# Nanobody substitutions against an Arthrobacter antitoxin domain protein

The target is the antitoxin Xre/MbcA/ParS-like toxin-binding domain-containing protein from Arthrobacter.

Target sequence: MKHEPAIPGIHEVVRELTDDLGPTMVSALAGDRVRLTADDWVMEDGPEPDEDEAERLRFAYDQWQLLAAQGADRARAWFIGDNPRLGDESPVMAIHDGRFDDVRNAANAFLKEGTRSDRR

Starting nanobody, numbered sequentially along the chain: EVQLVESGGGVVQPGGSLRLSCAASGFISRSSILYWYRQAAGIERELIASIFLEEFPDYVDSVKGRFTISRDNSENTMYLQMNSLRAEDTGLYYCAKLGPGVVYDLDVSPSDMDVWGQGTLVTVSS

A model of the two together, with the target as the first chain:
């Protein structure tokens, strides 16, 4: 395999995230407030996310790949569940808000400790 | 610990409008997903709309363009603005909150909800 696929294109990133998290969560990840959504971005010849949206989507994709290697169901629950390390916000919401370092630190803690979600 | 209470139902003529409210008591994360369902007599509960945050509404085809879901997280309240009402919109309207760990989409089932309201009755009659 020569140089492909070293980095997936943004449409593929959105399709993979959407397959696992659903179009609404992916739209929220992107920080989108109104208009284009995951359903618009999955089409290879369709519109692309803007620079800020793409940054959020690629960040979420990187975290998803790390966590899902240890179980897709656990990764999904982690992404959408409230997280004490994030001030009781979900990782989806923290990415929406641009809190990338906070999310990275919470993901690393989850991977290291096998931490159960503590909802109480 | 969380309770949902609907209000705003009533009797209205076809073509009329109503605005429903769903007030939450207790803490609801802004990442919680809220839904409106309705139930006509002799029929299963029917999903009609959902909202994530204040920015991401979604609707079933039968209400698109007529109904608008909205959410005010500062008031801990969700709304359903119903315009151009028809006789088939008659029913008991419920709000609901999606349970933890369930992926949001329009294919969720009533069993995926962890909190339901008591319902508010909407009657569209000529």
């Amino acid at each position: 395999m020569k140089h492909e696929p070293a980095i997936p294109g943004i449409h593929e990133v959105v399709r993979e995230l959407t397959d696992d998290l659903g179009p609404t969560m992916v739209s929220a990840l992107a920080g989108d407030r109104v208009r284009l959504t995951a359903d618009d971005w999955v089409m290879e010849d369709g519109p692309e996310p803007d620079e800020d949206e793409a940054e959020r989507l690629r960040f979420a994709y990187d975290q998803w790949q790390l966590l899902a290697a240890q179980g897709a169901d656990r990764a999904r629950a982690w992404f959408i569940g409230d997280n004490p390390r994030l001030g009781d916000e979900s990782p989806v919401m923290a990415i929406h808000d641009g809190r990338f370092d906070d999310v990275r630190n919470a993901a690393n803690a989850f991977l290291k400790e096998g931490t159960r979600s503590d909802r109480r | 610990e969380v309770q949902l209470v609907e209000s705003g139902g009533g009797v209205v003529q076809p073509g009329g409008s109503l605005r429903l409210s769903c007030a939450a008591s207790g803490f609801i994360s802004r990442s919680s997903i809220l839904y409106w369902y309705r139930q006509a007599a002799g029929i299963e509960r029917e999903l009609i709309a959902s909202i994530f945050l204040e920015e991401f509404p979604d609707y079933v085809d039968s209400v698109k363009g007529r109904f608008t879901i909205s959410r005010d997280n500062s008031e801990n309240t969700m709304y359903l603005q119903m315009n151009s009402l028809r006789a088939e919109d008659t029913g008991l309207y419920y709000c609901a909150k999606l349970g933890p760990g369930v992926v949001y989409d329009l294919d969720v089932s009533p069993s995926d909800m962890d909190v339901w309201g008591q319902g508010t009755l909407v009657t569209v009659s000529s």

All structures and changes in binding described here are computed predictions, and none has been checked by experiment.

## S29->R + R30->D

After S29->R + R30->D, the binder is predicted to hold the target more loosely than the starting sequence, which serves as the working design. In CDR1, the positive charge shifts by one position and gains an acidic neighbour. Neither design can be placed reliably on the target, so contacts cannot explain the loss.

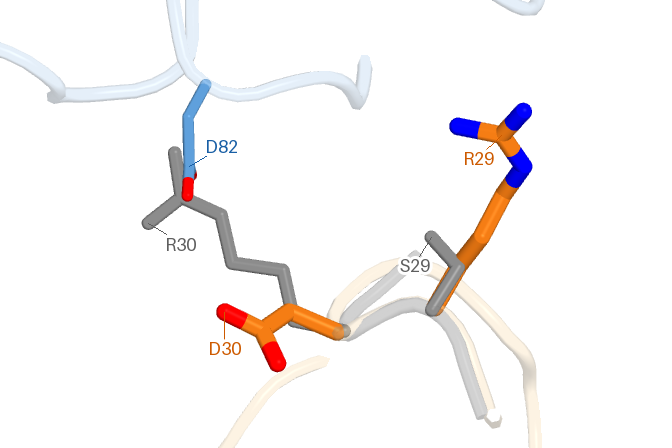
S29->R + R30->D near target D82, with the old binder laid onto the new pose (old side chains gray, new ones orange, target residues blue). In every panel, a dashed line is a polar contact in that particular model; the text counts only contacts that most of the models share.

## F52->E + Y104->T

Where F52->E + Y104->T is made, predicted affinity slips. CDR2 and CDR3 each lose an aromatic ring. Less nonpolar surface may be available for burial, but the pose is too uncertain to tell.

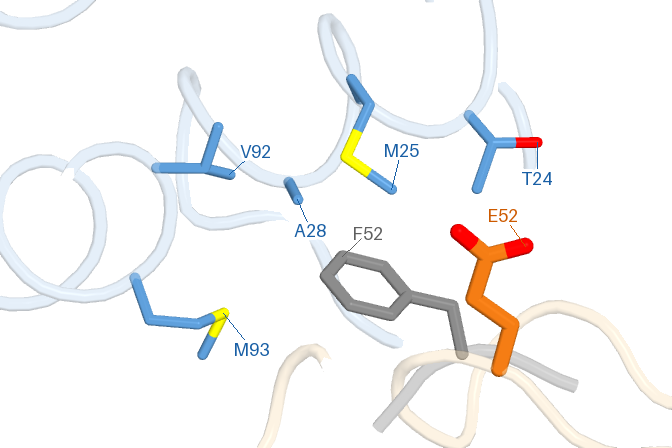
F52->E with target T24, M25, A28, V92 and M93.

## R30->E + F52->L

For the R30->E + F52->L variant, binding is expected to deteriorate. A CDR1 charge reverses, while binder position 52 stays hydrophobic but loses its ring. There is no dependable pose, and either change could be responsible.

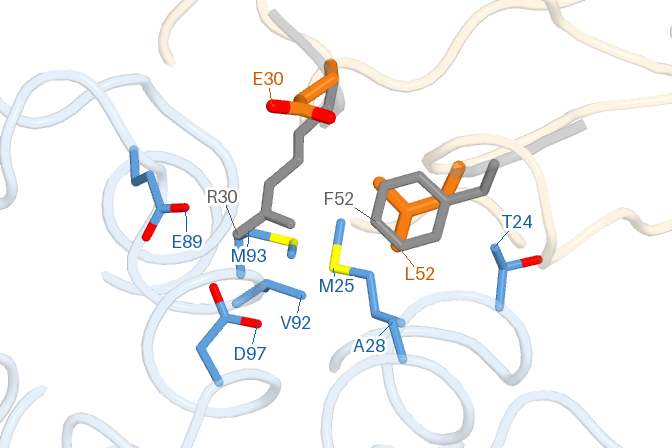
R30->E + F52->L with target M25, E89, V92 and M93.

## F52->V + F56->Y

Under F52->V + F56->Y, computed affinity moves downward. One CDR2 phenylalanine shrinks to a branched side chain and the other gains a hydroxyl. Their contacts are unresolved.

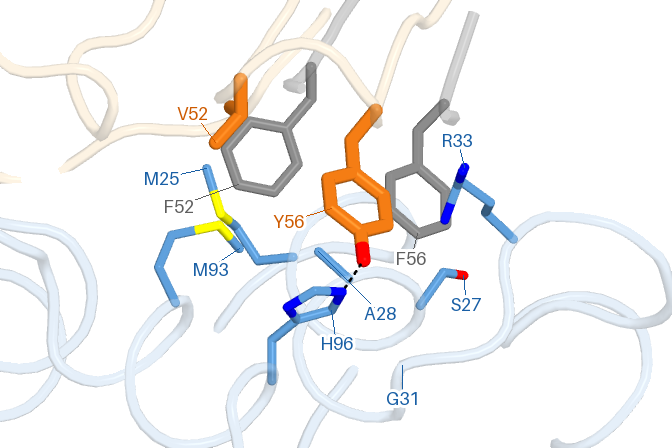
F52->V + F56->Y with target M25, A28, R33 and M93.

## P100->Y + Y104->S

After P100->Y + Y104->S, the modelled binder holds on more loosely than the working design. CDR3 loses a rigid proline and has its tyrosine at a different position. The loop may change shape, though no trustworthy pose supports this.

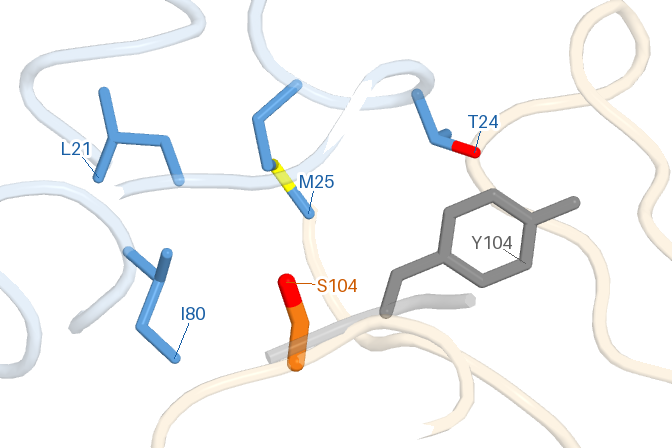
Y104->S with target L21, T24, M25 and I80.

## R30->H + F52->D

Where R30->H + F52->D is made, affinity is predicted to slip. CDR1 gives up a full positive charge, and CDR2 trades a ring for a carboxylate, which is generally costly to bury. The binder's placement remains uncertain.

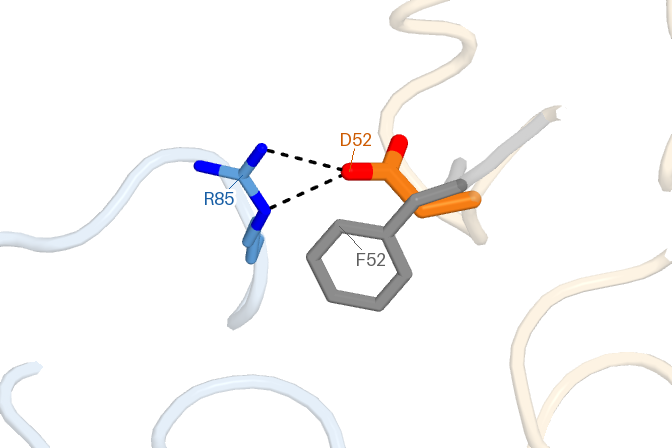
F52->D near target R85, with the old binder laid onto the new pose.

## S29->G + Y104->D

For the S29->G + Y104->D variant, modelled binding deteriorates. CDR1 loses a hydroxyl and CDR3 swaps a ring for an acid, again without a settled pose. Each replacement of binder Y104 so far accompanies a loss, which suggests the ring is useful, although it never changes alone.

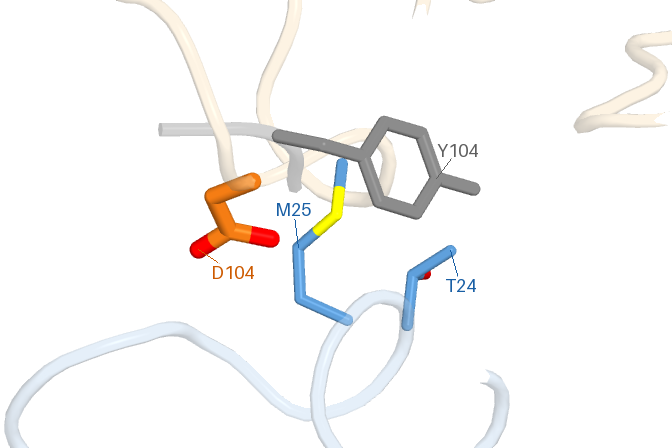
Y104->D with target T24 and M25.

## S31->D + V103->L

Under S31->D + V103->L, predicted affinity moves downward. CDR1 gains a negative charge and CDR3 a longer hydrophobic side chain. No reliable contacts are available to explain the decline.

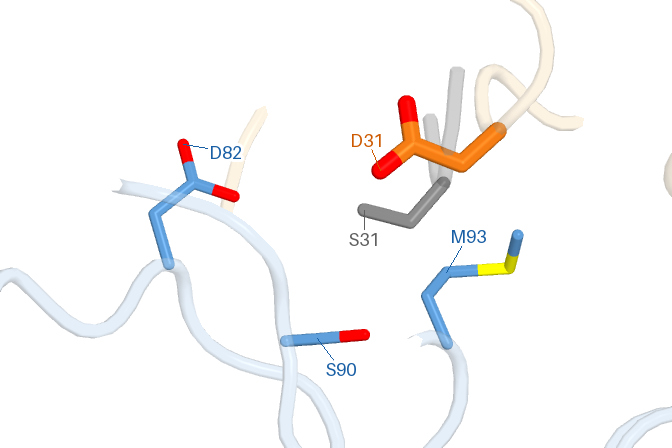
S31->D with target D82, S90 and M93.

## L53->N + M113->F

After L53->N + M113->F, the binder is expected to hold on about as tightly as the working design. This variant does adopt a credible pose: N53 in CDR2 rests against target M93, while F113 in CDR3 makes no consistent target contact. The pair is not carried forward.

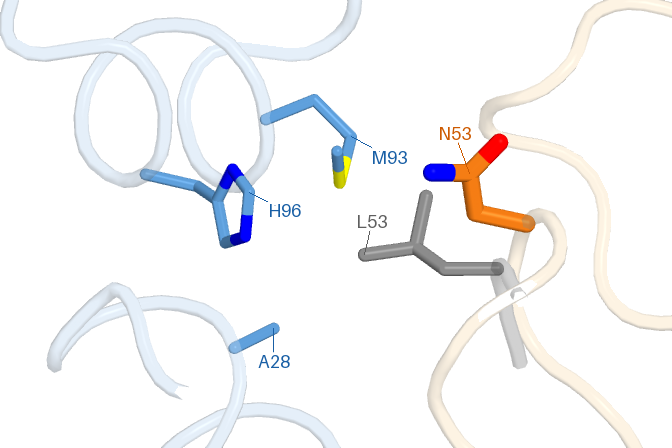
L53->N with target A28, M93 and H96.

## L53->V + F56->H

Where L53->V + F56->H is made, computed affinity slips. A shorter side chain and a more polar ring both reduce the hydrophobic surface of CDR2. That may weaken packing, but the pose is unresolved.

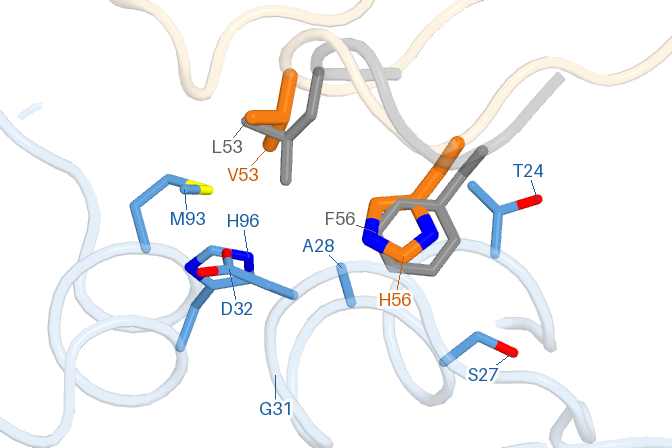
L53->V + F56->H with target T24, A28, M93 and H96.

## F52->D + G101->R

For the F52->D + G101->R variant, binding is predicted to deteriorate. CDR2 takes an acid in place of a ring, and a flexible CDR3 glycine becomes bulky and charged. Contacts cannot be assigned, but every pair that removes binder F52 fares worse, suggesting a preference for phenylalanine there.

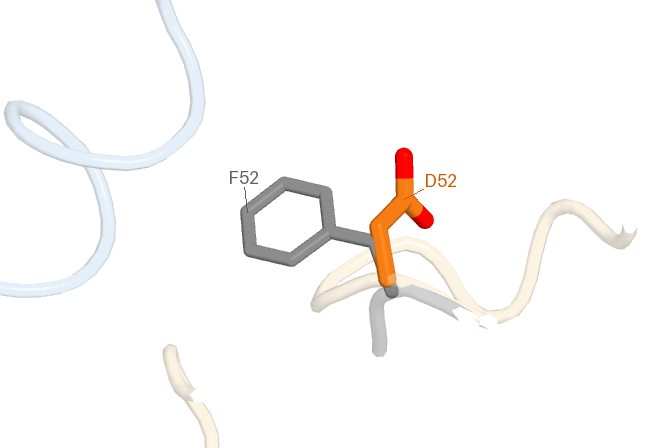
F52->D, with the old binder laid onto the new pose and no target residue close enough to draw.

## E54->A + V103->L

Under E54->A + V103->L, predicted affinity hardly moves. CDR2 loses an acid and the CDR3 side chain lengthens, still without a clear placement. The changes may be neutral or may cancel. The starting sequence remains the working design.

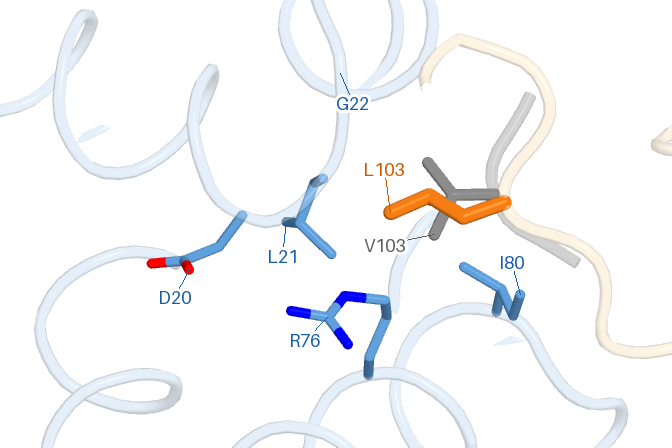
V103->L with target D20, L21, G22, R76 and I80.

## G99->R + V103->M

After G99->R + V103->M, the binder is predicted to hold on far more tightly than the working design, and this variant takes its place. Both substitutions lie in CDR3. The previously uncertain pose is now defined, with binder M103 lying against target D20, L21, G22 and R76, a surface to which a flexible methionine can mould itself.

Binder R99 has no lasting contact with the target. Replacing glycine restricts the backbone, so it might help by shaping the loop, but the pair does not separate the two effects.

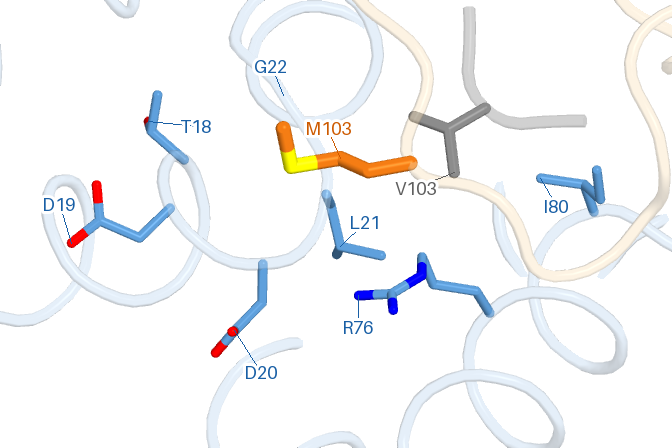
V103->M with target D20, L21, G22 and R76.

## M103->V + D105->N

Where M103->V + D105->N is made, predicted affinity climbs, and this becomes the working design. Binder V103 keeps methionine's contacts with target D20 and R76 but no longer reaches target L21 or G22. Also in CDR3, N105 grazes target P23, whereas D105 had no stable partner. Elsewhere, binder R30 loses its salt bridge to target E89.

These contacts do not readily explain a gain. Removing a negative charge from a loop near target D20 may ease repulsion, or the compact valine may suit the loop better.

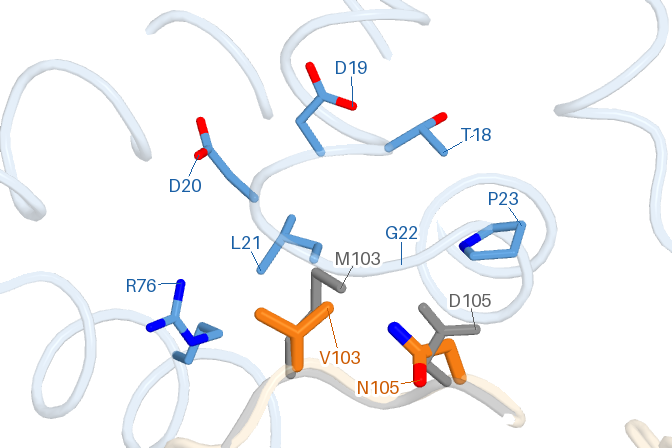
M103->V + D105->N with target D20, L21, G22, P23 and R76.

## S31->T + V103->M

For the S31->T + V103->M variant, computed binding deteriorates. In CDR1, S31 hydrogen bonds to target D82, while T31 instead bonds to the backbone of target I80 and leans against that residue. Binder M103 again extends to target L21 and G22, and the salt bridge from binder R30 to target E89 returns.

The added contacts bring no net benefit. The cost may lie in redirecting the CDR1 hydroxyl, in immobilising a flexible methionine, or in both. The working design keeps S31 and V103.

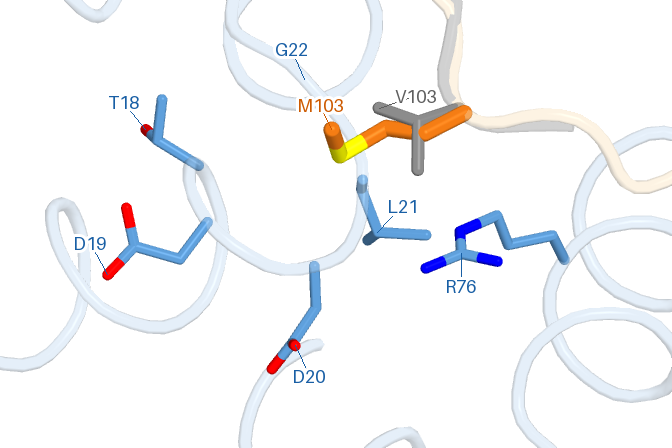
V103->M with target D19, D20, L21, G22 and R76.

## R99->G + V102->A

Under R99->G + V102->A, predicted affinity moves sharply downward. Contacts at these CDR3 positions change little: neither residue at 99 engages the target steadily, and A102 only brushes target R76, as V102 does. Further away, binder S31 loses its hydrogen bond to target D82, while binder R30 regains its bridge to target E89.

The effect therefore seems indirect. R99, V102 or both may hold CDR3 in a shape that seats the rest of the binder, and both stay in the working design.

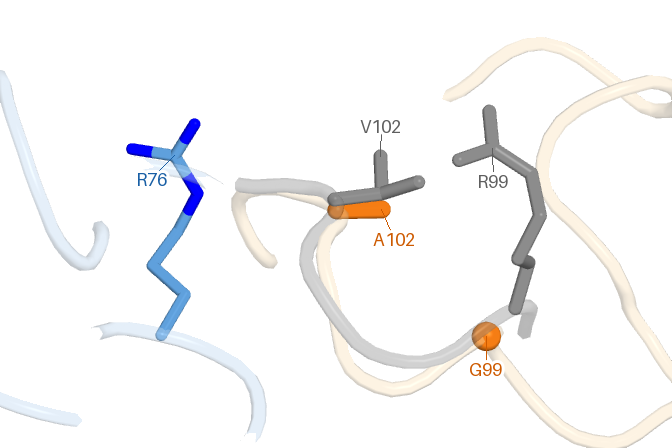
R99->G + V102->A with target R76.

## G101->D + N105->W

After G101->D + N105->W, the binder is predicted to hold on far more loosely than the working design, which is retained. Before the change, the backbone of binder G101 hydrogen bonds to target R76 and binder N105 just reaches target P23. Afterwards, no reliable pose remains. Aspartate may not tolerate the backbone shape that glycine allows, or tryptophan may be too bulky for this part of CDR3.

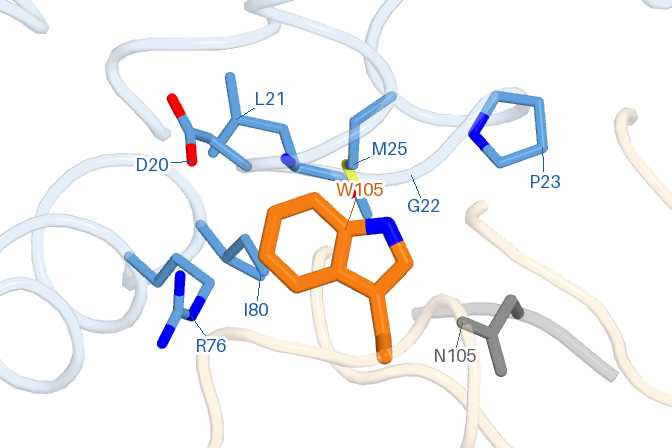
N105->W with target D20, G22, P23 and R76, with the variant laid onto the earlier design's pose.

## G99->R + D105->N: the final design

The best design in the series differs from the start by G99->R + D105->N. It is predicted to bind far better, and its interface is modelled with moderate confidence.

Final sequence: EVQLVESGGGVVQPGGSLRLSCAASGFISRSSILYWYRQAAGIERELIASIFLEEFPDYVDSVKGRFTISRDNSENTMYLQMNSLRAEDTGLYYCAKLRPGVVYNLDVSPSDMDVWGQGTLVTVSS

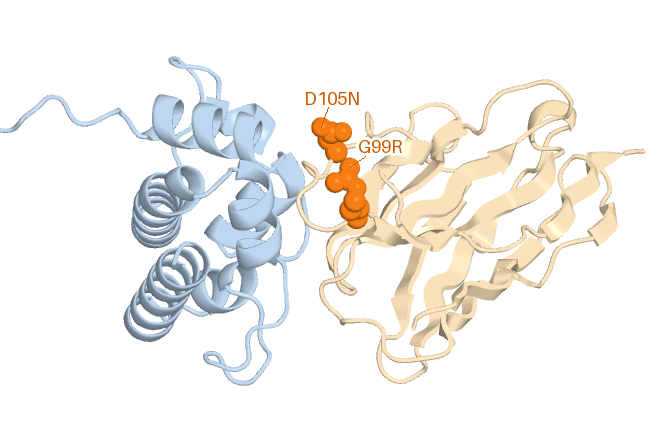
The whole final complex, with the target pale blue, the binder pale orange and the side chains from G99->R + D105->N as orange spheres.

## What this target wants from a binder

The predictions favor aromatic and hydrophobic side chains around target M25 and M93. Binder F52 covers target M25 and V92, binder Y104 meets target T24 and M25, and binder F56 lies against target T24, A28 and R33. Binder I33 and L53 add packing against target M25 and M93, respectively.

At the polar contacts they favor small residues: binder S29 and S31 hydrogen bond to target D82, and the backbone of binder G101 to target R76. The preferred CDR3 also has a compact V103 against target D20 and R76, together with R99, V102 and a neutral N105, which may matter despite little or no direct contact.

The predictions argue against removing the rings at binder positions 52 and 104, shrinking 99 and 102 together, or pairing an acid at 101 with bulk at 105. A salt bridge to target E89 appears dispensable. Because every variant changes two residues, each preference is firmer for the combination than for any single position.